# Redesigning an antibody against a SiaC family protein

The target was a SiaC family regulatory phosphoprotein domain-containing protein from Bacteroidota, possibly just one domain of it: MSIEIIQPGSNNIPRITYDQDEDVLSITGRSIAERPEIIYAPLEEWIRAHLNRFTALRLVIFLEYINSGSSKALRDVLRMISGYRAPRYRIRITWLYEEDDEAMHELGEHYRDAAGVNMDVQMVL

The starting binder was an antibody Fv: VH: QVQLVQSGAEVKKPGASVKVSCKASGYTFTNDEYHWVRQAPGQGLEWMGYISPIKGKPKYNEKFKGKATMTSDTSASTAYMELSSLRSDDTAVYYCARYNILALRMRYWGQGTTVTVSS VL: DIVMTQSPSTLSASVGDRVTITCKASQSVGYNVAWYQQKPGKAPKLLISDTTFLNSGVPSRFSGSGSGTEFTLTISSLQPDDFATYFCQQQLYQPYTFGQGTKLEIK

Folding the sequences together gives this model.
């Protein structure tokens, strides 16, 4: 099986998957759950375990929308990742946004600055 | 086993058109971009543009706008590129490649289609 | 358009050598560089994406480094299967331009 489903996703809950063939962890969809810790705490645990085992992480975030509570939870995940500074870790985080989605573009720029994380903010064309 | 299988070699005269196909198998066609790259004899690689099957709208390298037309047929899991008003300097191998937008890489390539334009 | 300039254009080397190929972008492309290997009559094969990330099935003797405008592909101990042409590509700004290629030949 090439896709591990961490969070299957719904209209209000992001889909979180690890593609074993492409070696990429992805967060997609809409993140507007009332209790975001139910989503982001297991993700944080997964990321810690993955980094402890493989010392590498490619994370792609491509969200249509995120509310303020989820935004804080996601930022805390990104801040946790930024603590993995030893040279053995190879980490790449990419924030994708649609053309014309200035709100998500600006939010990605904000996370990069506020979380102190080396993250690419890139338009999907 | 993801595969991209392209249509066979073509020999054309100047002024003609050619349509190259790129059929995807072993994978869901929908969430990726299908890029086209050309390689003239003895030359390097040149990015031409892509089609997104979900969006249905191509994007072109400006150099090939008006020369190339990129389309897709989701029911056939096939991307197409048509070249119009062929000239001898359009002689090249044309590759399709699948770009996974969530992995940010062009991992899968077709075998290439040689288009020869000669009078 | 962003110009990707590879050096050298041709490189002669022996099995066991350490080989470095460089790629310079005309403006910053962040980390958005891929490296490909191409053998005669074959499609390009992805080696490295996002500057440093080795594609599945690619031998660990291949590595990439760099950021911004300068990028390198290194083969730590050259093997017979590695004689080929190598291309870089930037994937940040359309058109997604390739370098002109580096032909790696047996000495």
């Amino acid at each position: 099986m090439s896709i591990e489903i961490i969070q299957p996703g719904s209209n209000n809950i992001p889909r979180i998957t690890y593609d074993q063939d492409e070696d990429v962890l992805s967060i997609t969809g809409r993140s507007i759950a009332e209790r975001p810790e139910i989503i982001y705490a297991p993700l944080e645990e997964w990321i810690r375990a993955h980094l402890n085992r493989f010392t590498a992480l490619r994370l792609v975030i491509f969200l249509e929308y995120i509310n303020s509570g989820s935004s804080k939870a996601l930022r805390d995940v990104l801040r946790m990742i930024s603590g993995y500074r030893a040279p053995r870790y190879r980490i790449r985080i990419t924030w994708l946004y649609e053309e014309d989605d200035e709100a998500m573009h600006e939010l990605g720029e904000h996370y990069r600055d506020a979380a102190g994380v080396n993250m690419d903010v890139q338009m999907v064309l | 086993q993801v595969q991209l299988v392209q249509s066979g070699a073509e020999v054309k005269k100047p002024g003609a058109s050619v349509k190259v196909s790129c059929k995807a198998s072993g994978y869901t066609f929908t969430n990726d971009e299908y890029h086209w790259v050309r390689q003239a004899p003895g030359q390097g690689l040149e990015w031409m543009g892509y089609i997104s099957p979900i969006k249905g709208k191509p994007k072109y390298n400006e150099k090939f706008k008006g020369k190339a037309t990129m389309t897709s047929d989701t029911s056939a899991s096939t991307a197409y590129m048509e070249l119009s008003s062929l000239r001898s300097d359009d002689t090249a191998v044309y590759y399709c490649a699948r770009y996974n937008i969530l992995a940010l890489r062009m991992r899968y390539w077709g075998q290439g289609t040689t288009v020869t334009v000669s009078s | 358009d962003i110009v990707m300039t590879q050096s050298p254009s041709t490189l002669s080397a022996s099995v066991g050598d350490r080989v470095t190929i460089t790629c310079k972008a005309s403006q910053s492309v962040g980390y958005n560089v891929a490296w490909y290997q191409q053998k005669p009559g074959k499609a390009p094969k992805l080696l490295i994406s996002d500057t440093t990330f080795l594609n599945s099935g690619v031998p660990s003797r291949f590595s990439g480094s760099g950021s911004g405008t300068e990028f390198t592909l290194t083969i730590s101990s050259l093997q017979p299967d590695d004689f080929a042409t190598y291309f870089c590509q930037q994937q940040l700004y359309q058109p997604y331009t390739f370098g002109q290629g580096t032909k790696l030949e047996i000495k």

The site was a set of target strands and loops, combining acidic residues (D21, E22, E98 to D100), arginines (R58, R90, R92) and nonpolar side chains (V60, F62, L96, V124, L125). Binder residues are marked heavy or light throughout, and all others are the target's. Numbering is sequential along each chain.

All structures and binding effects described here were computed, and none was measured.

1. The first design combined heavy L104G, removing a side chain that lay against T94 and L96, with light L92F, which replaced a residue with no lasting contact. The predicted effect on binding was about neutral. Neither new residue engaged the target, but links appeared elsewhere, including a salt bridge from light D50 to R58, perhaps offsetting the lost leucine. The starting design stayed in place.

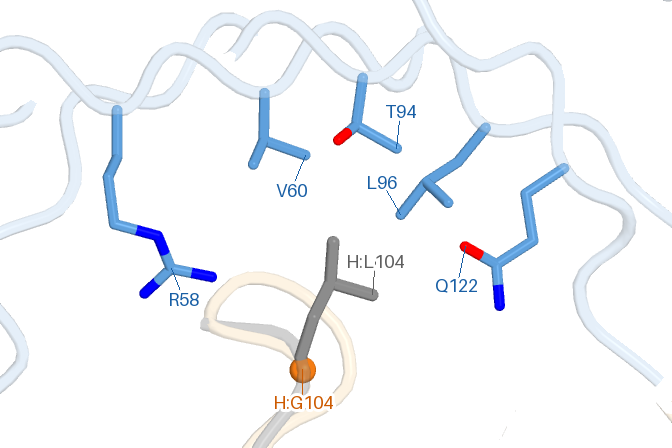
Heavy L104G near T94 and L96, with the old residue gray, the new one orange and target residues blue. Here and below, any dashes link polar atoms that lie close in one sampled model; the discussion ignores those that don't recur across predictions.

2. Heavy K59I and heavy R105N replaced the salt-bridge partners of E99 and E22, respectively. According to the prediction, this design was far worse at holding the target. No reliable pose emerged, though losing positive charges beside acidic loops is a plausible cause.

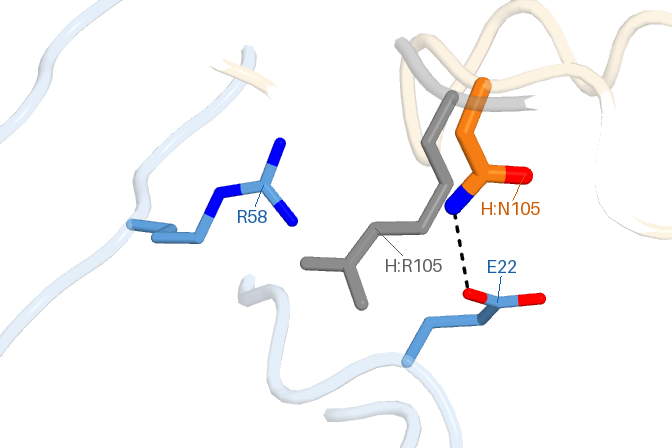
Heavy R105N beside target E22 and R58.

3. Heavy K55V replaced a lysine paired with E98, while light F53W enlarged a ring resting on R58, R90 and R92. The computed effect on binding was strongly unfavorable. The antibody could not be placed with confidence, so the missing salt bridge was only a suspect.

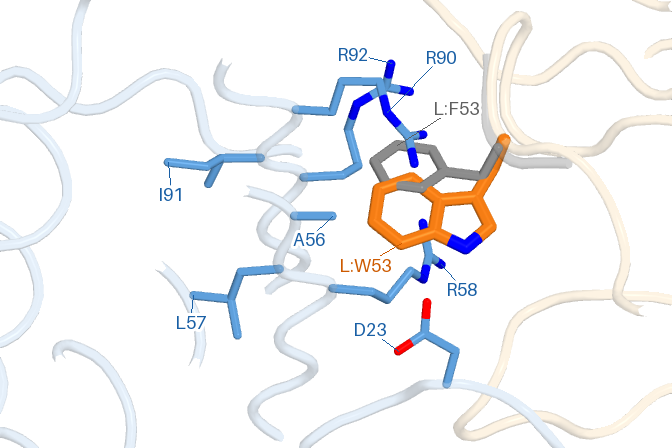
Light F53W near target R58, R90 and R92.

4. Heavy R107L replaced an arginine holding D21 and E22, light F53N removed the ring against the target's arginines, and light L92V altered a noncontacting position. The prediction was sharply unfavorable. With no dependable structure, the cost could have come from the lost charge, the lost ring or both.

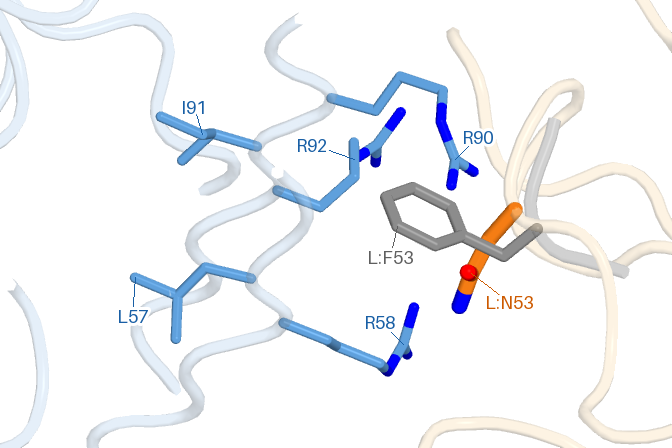
Light F53N near target R58, R90 and R92.

5. Light Y31D and light D50W changed two neighbors of R92, the second of which formed a salt bridge with it. The modelled hold on the target became far weaker. Light D31 took over that bridge but sat near the negative D120, while light W50 lay against R58, V60 and R92. The acid may have been better placed at light position 50, though the contacts did not clearly explain so large a drop.

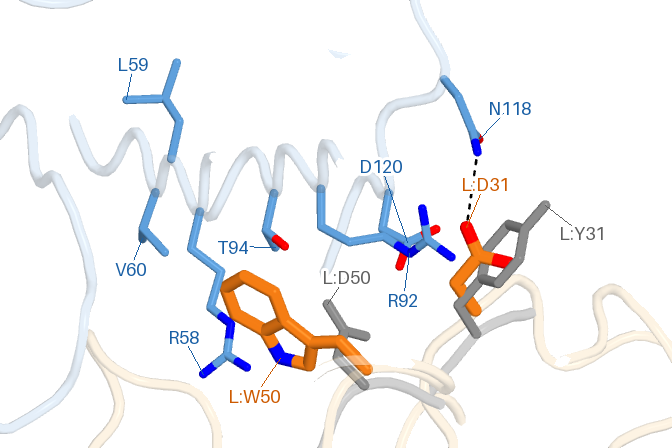
Light D50W and light Y31D among target R58, V60, R92 and D120.

6. Heavy L104F, light Y31E and light N32S replaced, in turn, the leucine on T94 and L96, the tyrosine on R92 and a hydrogen-bond partner of Q122. Predicted binding fell steeply. No convincing pose was found, leaving crowding, repulsion from D120 and the lost hydrogen bond as possibilities.

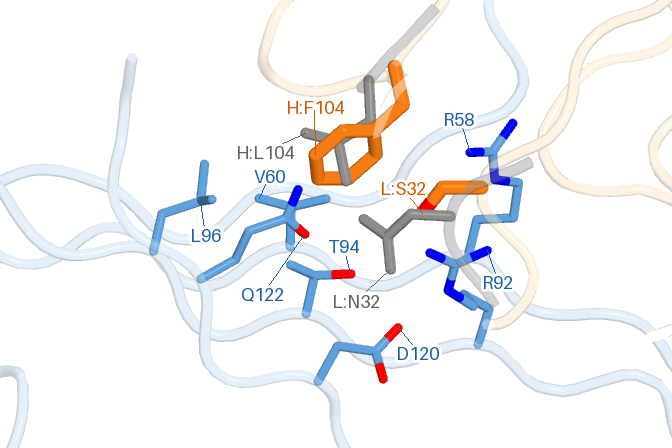
Heavy L104F and light N32S near target T94, L96 and Q122.

7. Heavy N31D and heavy D32N swapped residues with no stable contacts, and heavy L104N put a polar group in place of the leucine on T94 and L96. The predicted effect was negligible. Heavy N104 only grazed R58, while light N32 switched from Q122 to D120 and light D50 from R92 to R58. The leucine again seemed dispensable, but the replacements were not kept.

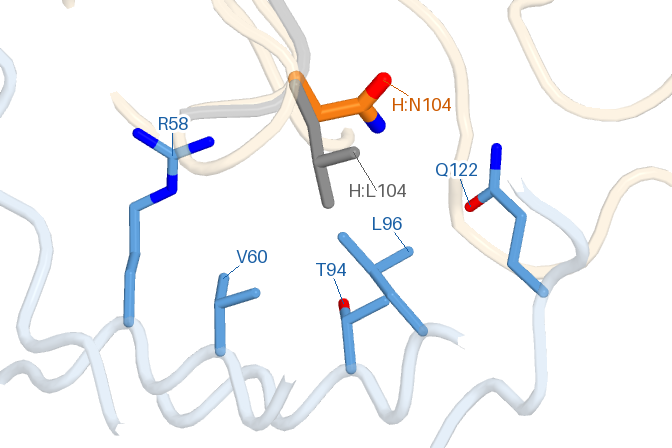
Heavy L104N near target R58, T94 and L96.

8. Heavy N100D and heavy Y108I changed residues that brushed E22, and light F53W again enlarged the ring on the arginines. By the prediction, the binder held about as well as the starting design, which remained the best design so far. Light W53 kept the arginine contacts and added a hydrogen bond to D23, while heavy D100 faced the like charge of E22. Gains and losses may have cancelled, and tolerance of tryptophan here cast more suspicion on heavy K55V in design 3.

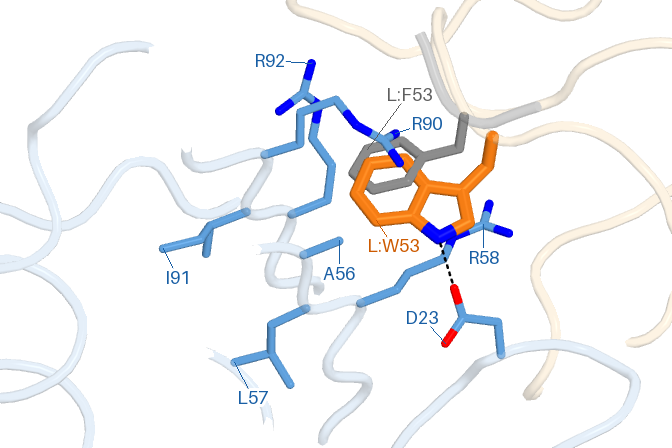
Light F53W with target D23, R58, R90 and R92.

9. Heavy I101M changed a residue skimming F62, L96 and V124, and heavy L102F enlarged one seated on T28 and F62. The computed effect was severely unfavorable. There was no trustworthy pose, but this nonpolar patch may be selective about shape.

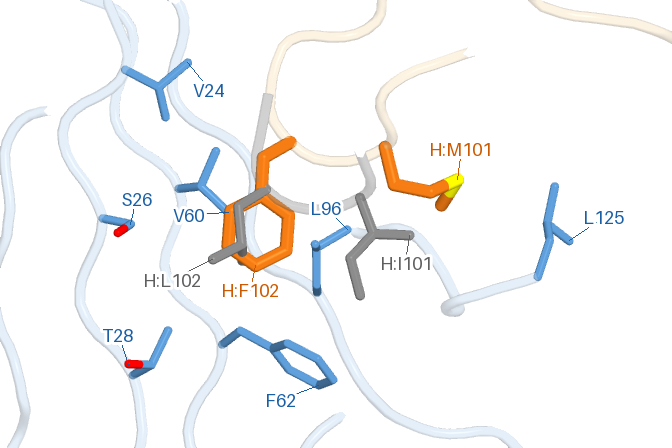
Heavy L102F and heavy I101M near target T28, F62 and L96.

10. Light Y31A trimmed the ring on R92, and light T52D put an acid where threonine had lightly touched R90 and R92. The prediction was unfavorable. Light D52 formed a salt bridge with R90, but light A31 hardly reached R92 and heavy L104 left L96. The new charge pair apparently did not repay the lost packing.

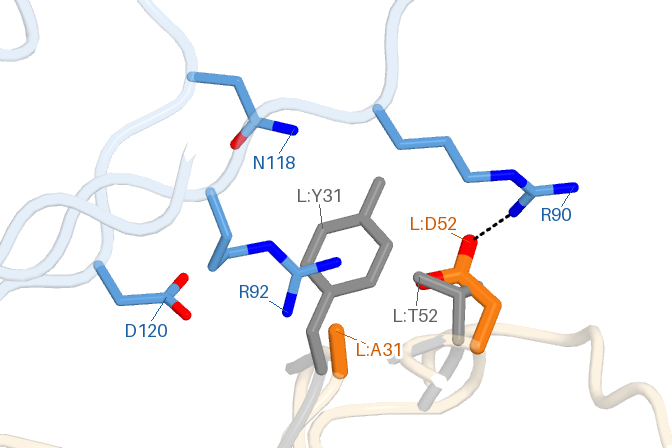
Light T52D and light Y31A beside target R90 and R92.

11. Heavy K55Y replaced the partner of E98, and heavy A103Y enlarged a small residue tucked against E22, its backbone bonded to R58. The binder was predicted to hold the target far less well. Its pose was uncertain, and either lost charge or added bulk could have been responsible.

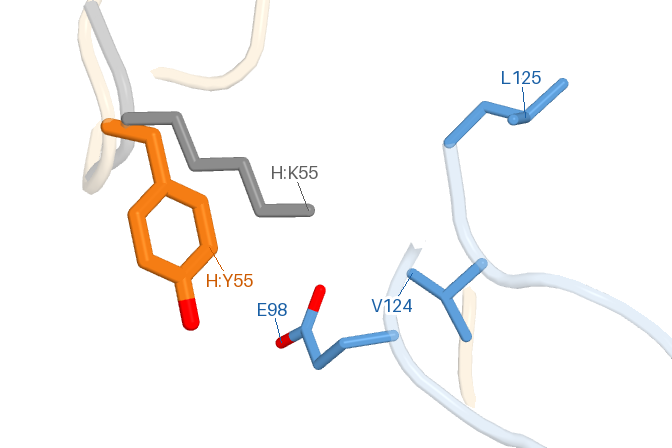
Heavy K55Y, laid onto the earlier design's pose, near target E98, V124 and L125.

12. Heavy E33N replaced an acid that scarcely reached L125, and heavy G56V changed a residue with no regular contact. The computed effect on binding was strongly favorable, making this the best design so far. Heavy N33 nestled against L125 and hydrogen-bonded to its backbone. Heavy H35 and heavy Y99 also closed on L125, and heavy I101 on F62, although some contacts with D21, E22 and R58 disappeared. L125 ends the modelled chain, so a neutral hydrogen-bond donor probably suited its terminal carboxylate better than an acid did. Heavy V56 stayed off the target but may have helped shape its loop, and both replacements were carried forward.

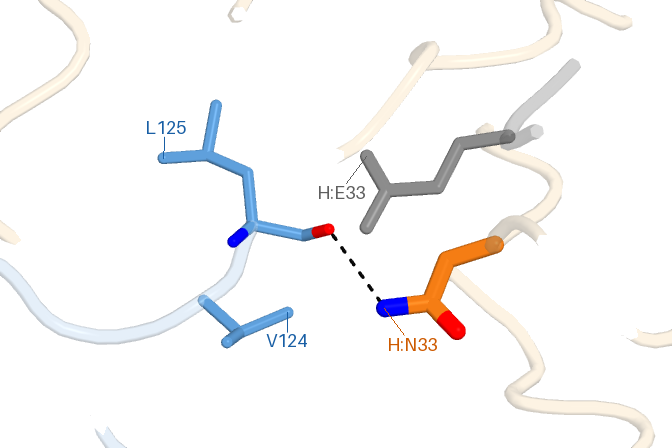
Heavy E33N beside target V124 and L125.

13. On that new base, heavy A103S and light Y31L changed residues lying against E22 and R92, respectively. The prediction showed essentially no effect, and neither was kept. Both contacts survived, suggesting that serine was small enough and leucine large enough for these roles.

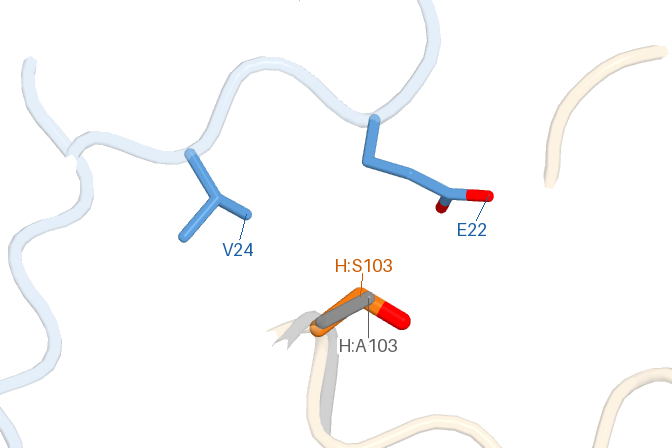
Heavy A103S near target E22 and V24.

14. Heavy N100H replaced a residue just touching E22, heavy L104N removed packing against V60, T94 and L96, and light V33F changed a noncontacting position. According to the prediction, the binder held the target better, and all three entered the best design so far. Heavy H100 leaned on E22 and heavy N104 hydrogen-bonded to Q122. New hydrogen bonds also joined heavy H35 to the L125 backbone and the heavy L102 backbone to S26. This polar network probably helped, but no single replacement could be credited, and heavy L104N had brought no evident gain in design 7.

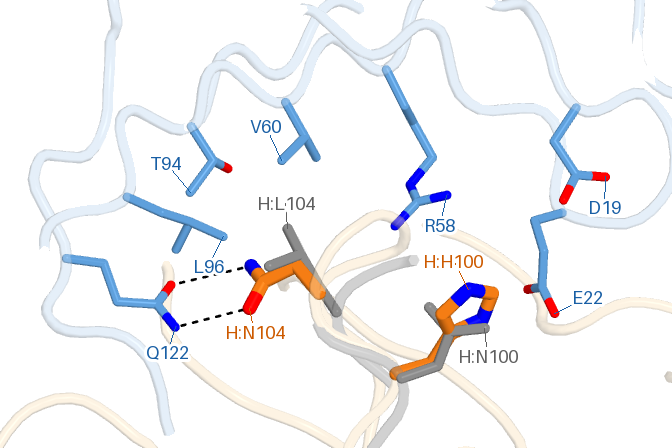
Heavy L104N and heavy N100H with target E22, T94, L96 and Q122.

15. Heavy Y99T removed a ring covering V124 and L125, while light G30K added a charge at a position with no steady contact. The computed effect was unfavorable compared with design 14. Neither new residue engaged the target, the pose shifted, and heavy N33 and heavy H35 lost their hydrogen bonds to L125. The tyrosine had probably helped hold the target's tail in place.

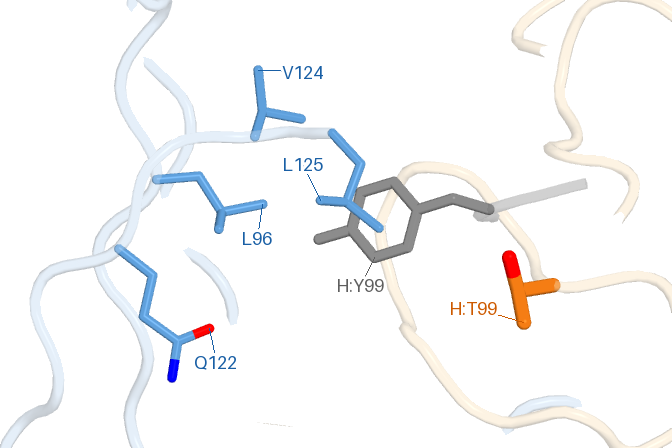
Heavy Y99T near target V124 and L125.

16. Heavy Y50T removed another ring against L125, heavy R105K changed a partner of E22, and heavy M106L altered a residue at the fringe of L125. The prediction was unfavorable, again relative to design 14. Heavy K105 kept the salt bridge but not the hydrogen bond to the E22 backbone. Heavy T50 barely reached L125, and heavy N33 lost its packing there, so loosening at either site could explain the decline.

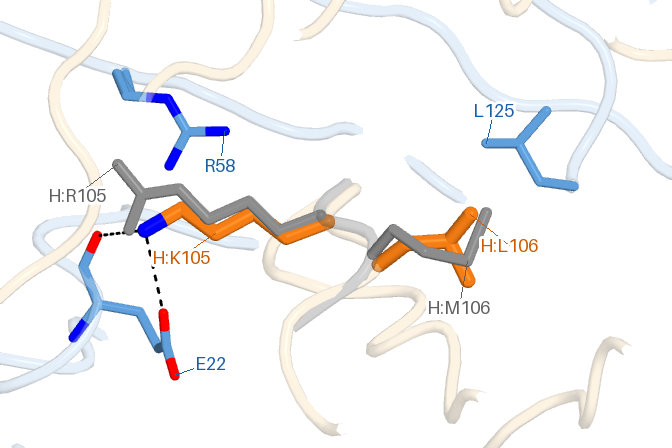
Heavy R105K and heavy M106L with target E22, R58 and L125.

Design 14 was the best overall, with a confidently modelled interface and far better predicted binding than the start. It carried heavy E33N, heavy G56V, heavy N100H, heavy L104N and light V33F: VH: QVQLVQSGAEVKKPGASVKVSCKASGYTFTNDNYHWVRQAPGQGLEWMGYISPIKVKPKYNEKFKGKATMTSDTSASTAYMELSSLRSDDTAVYYCARYHILANRMRYWGQGTTVTVSS VL: DIVMTQSPSTLSASVGDRVTITCKASQSVGYNFAWYQQKPGKAPKLLISDTTFLNSGVPSRFSGSGSGTEFTLTISSLQPDDFATYFCQQQLYQPYTFGQGTKLEIK

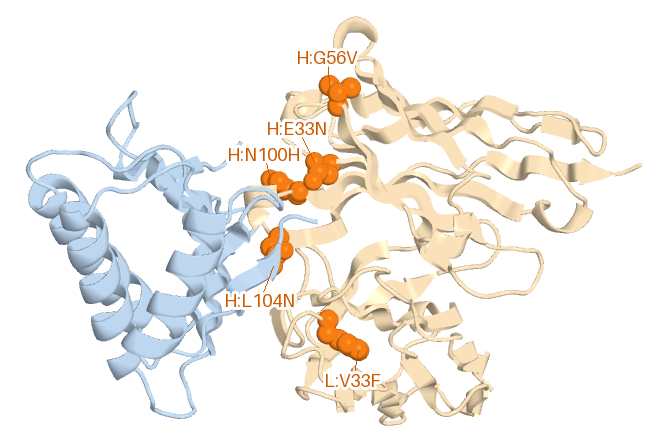
The final complex, with the target pale blue, the binder pale orange and side chains that differ from the start as orange spheres.

Above all, the predictions favored a pocket around the target's L125, with heavy N33 and heavy H35 hydrogen-bonding to its backbone and aromatic walls from heavy Y50, heavy Y99 and light Y96. Across the strands, they favored aliphatic heavy I101 and heavy L102, while heavy position 104 could be polar and pair with Q122.

Around that core, the preferred design met the acidic loops with positive charges at heavy positions 55, 59, 105 and 107, and set heavy H100 and a small residue at heavy 103 against E22. It met the target's arginines with an acid at light 50, an aromatic ring at light 53 and a sizeable uncharged side chain at light 31. Because replacements always came in groups, the cautions are inferences: avoid removing those charges, shrinking the rings around L125, placing an acid beside it, or adding bulky rings at heavy positions 102 to 104.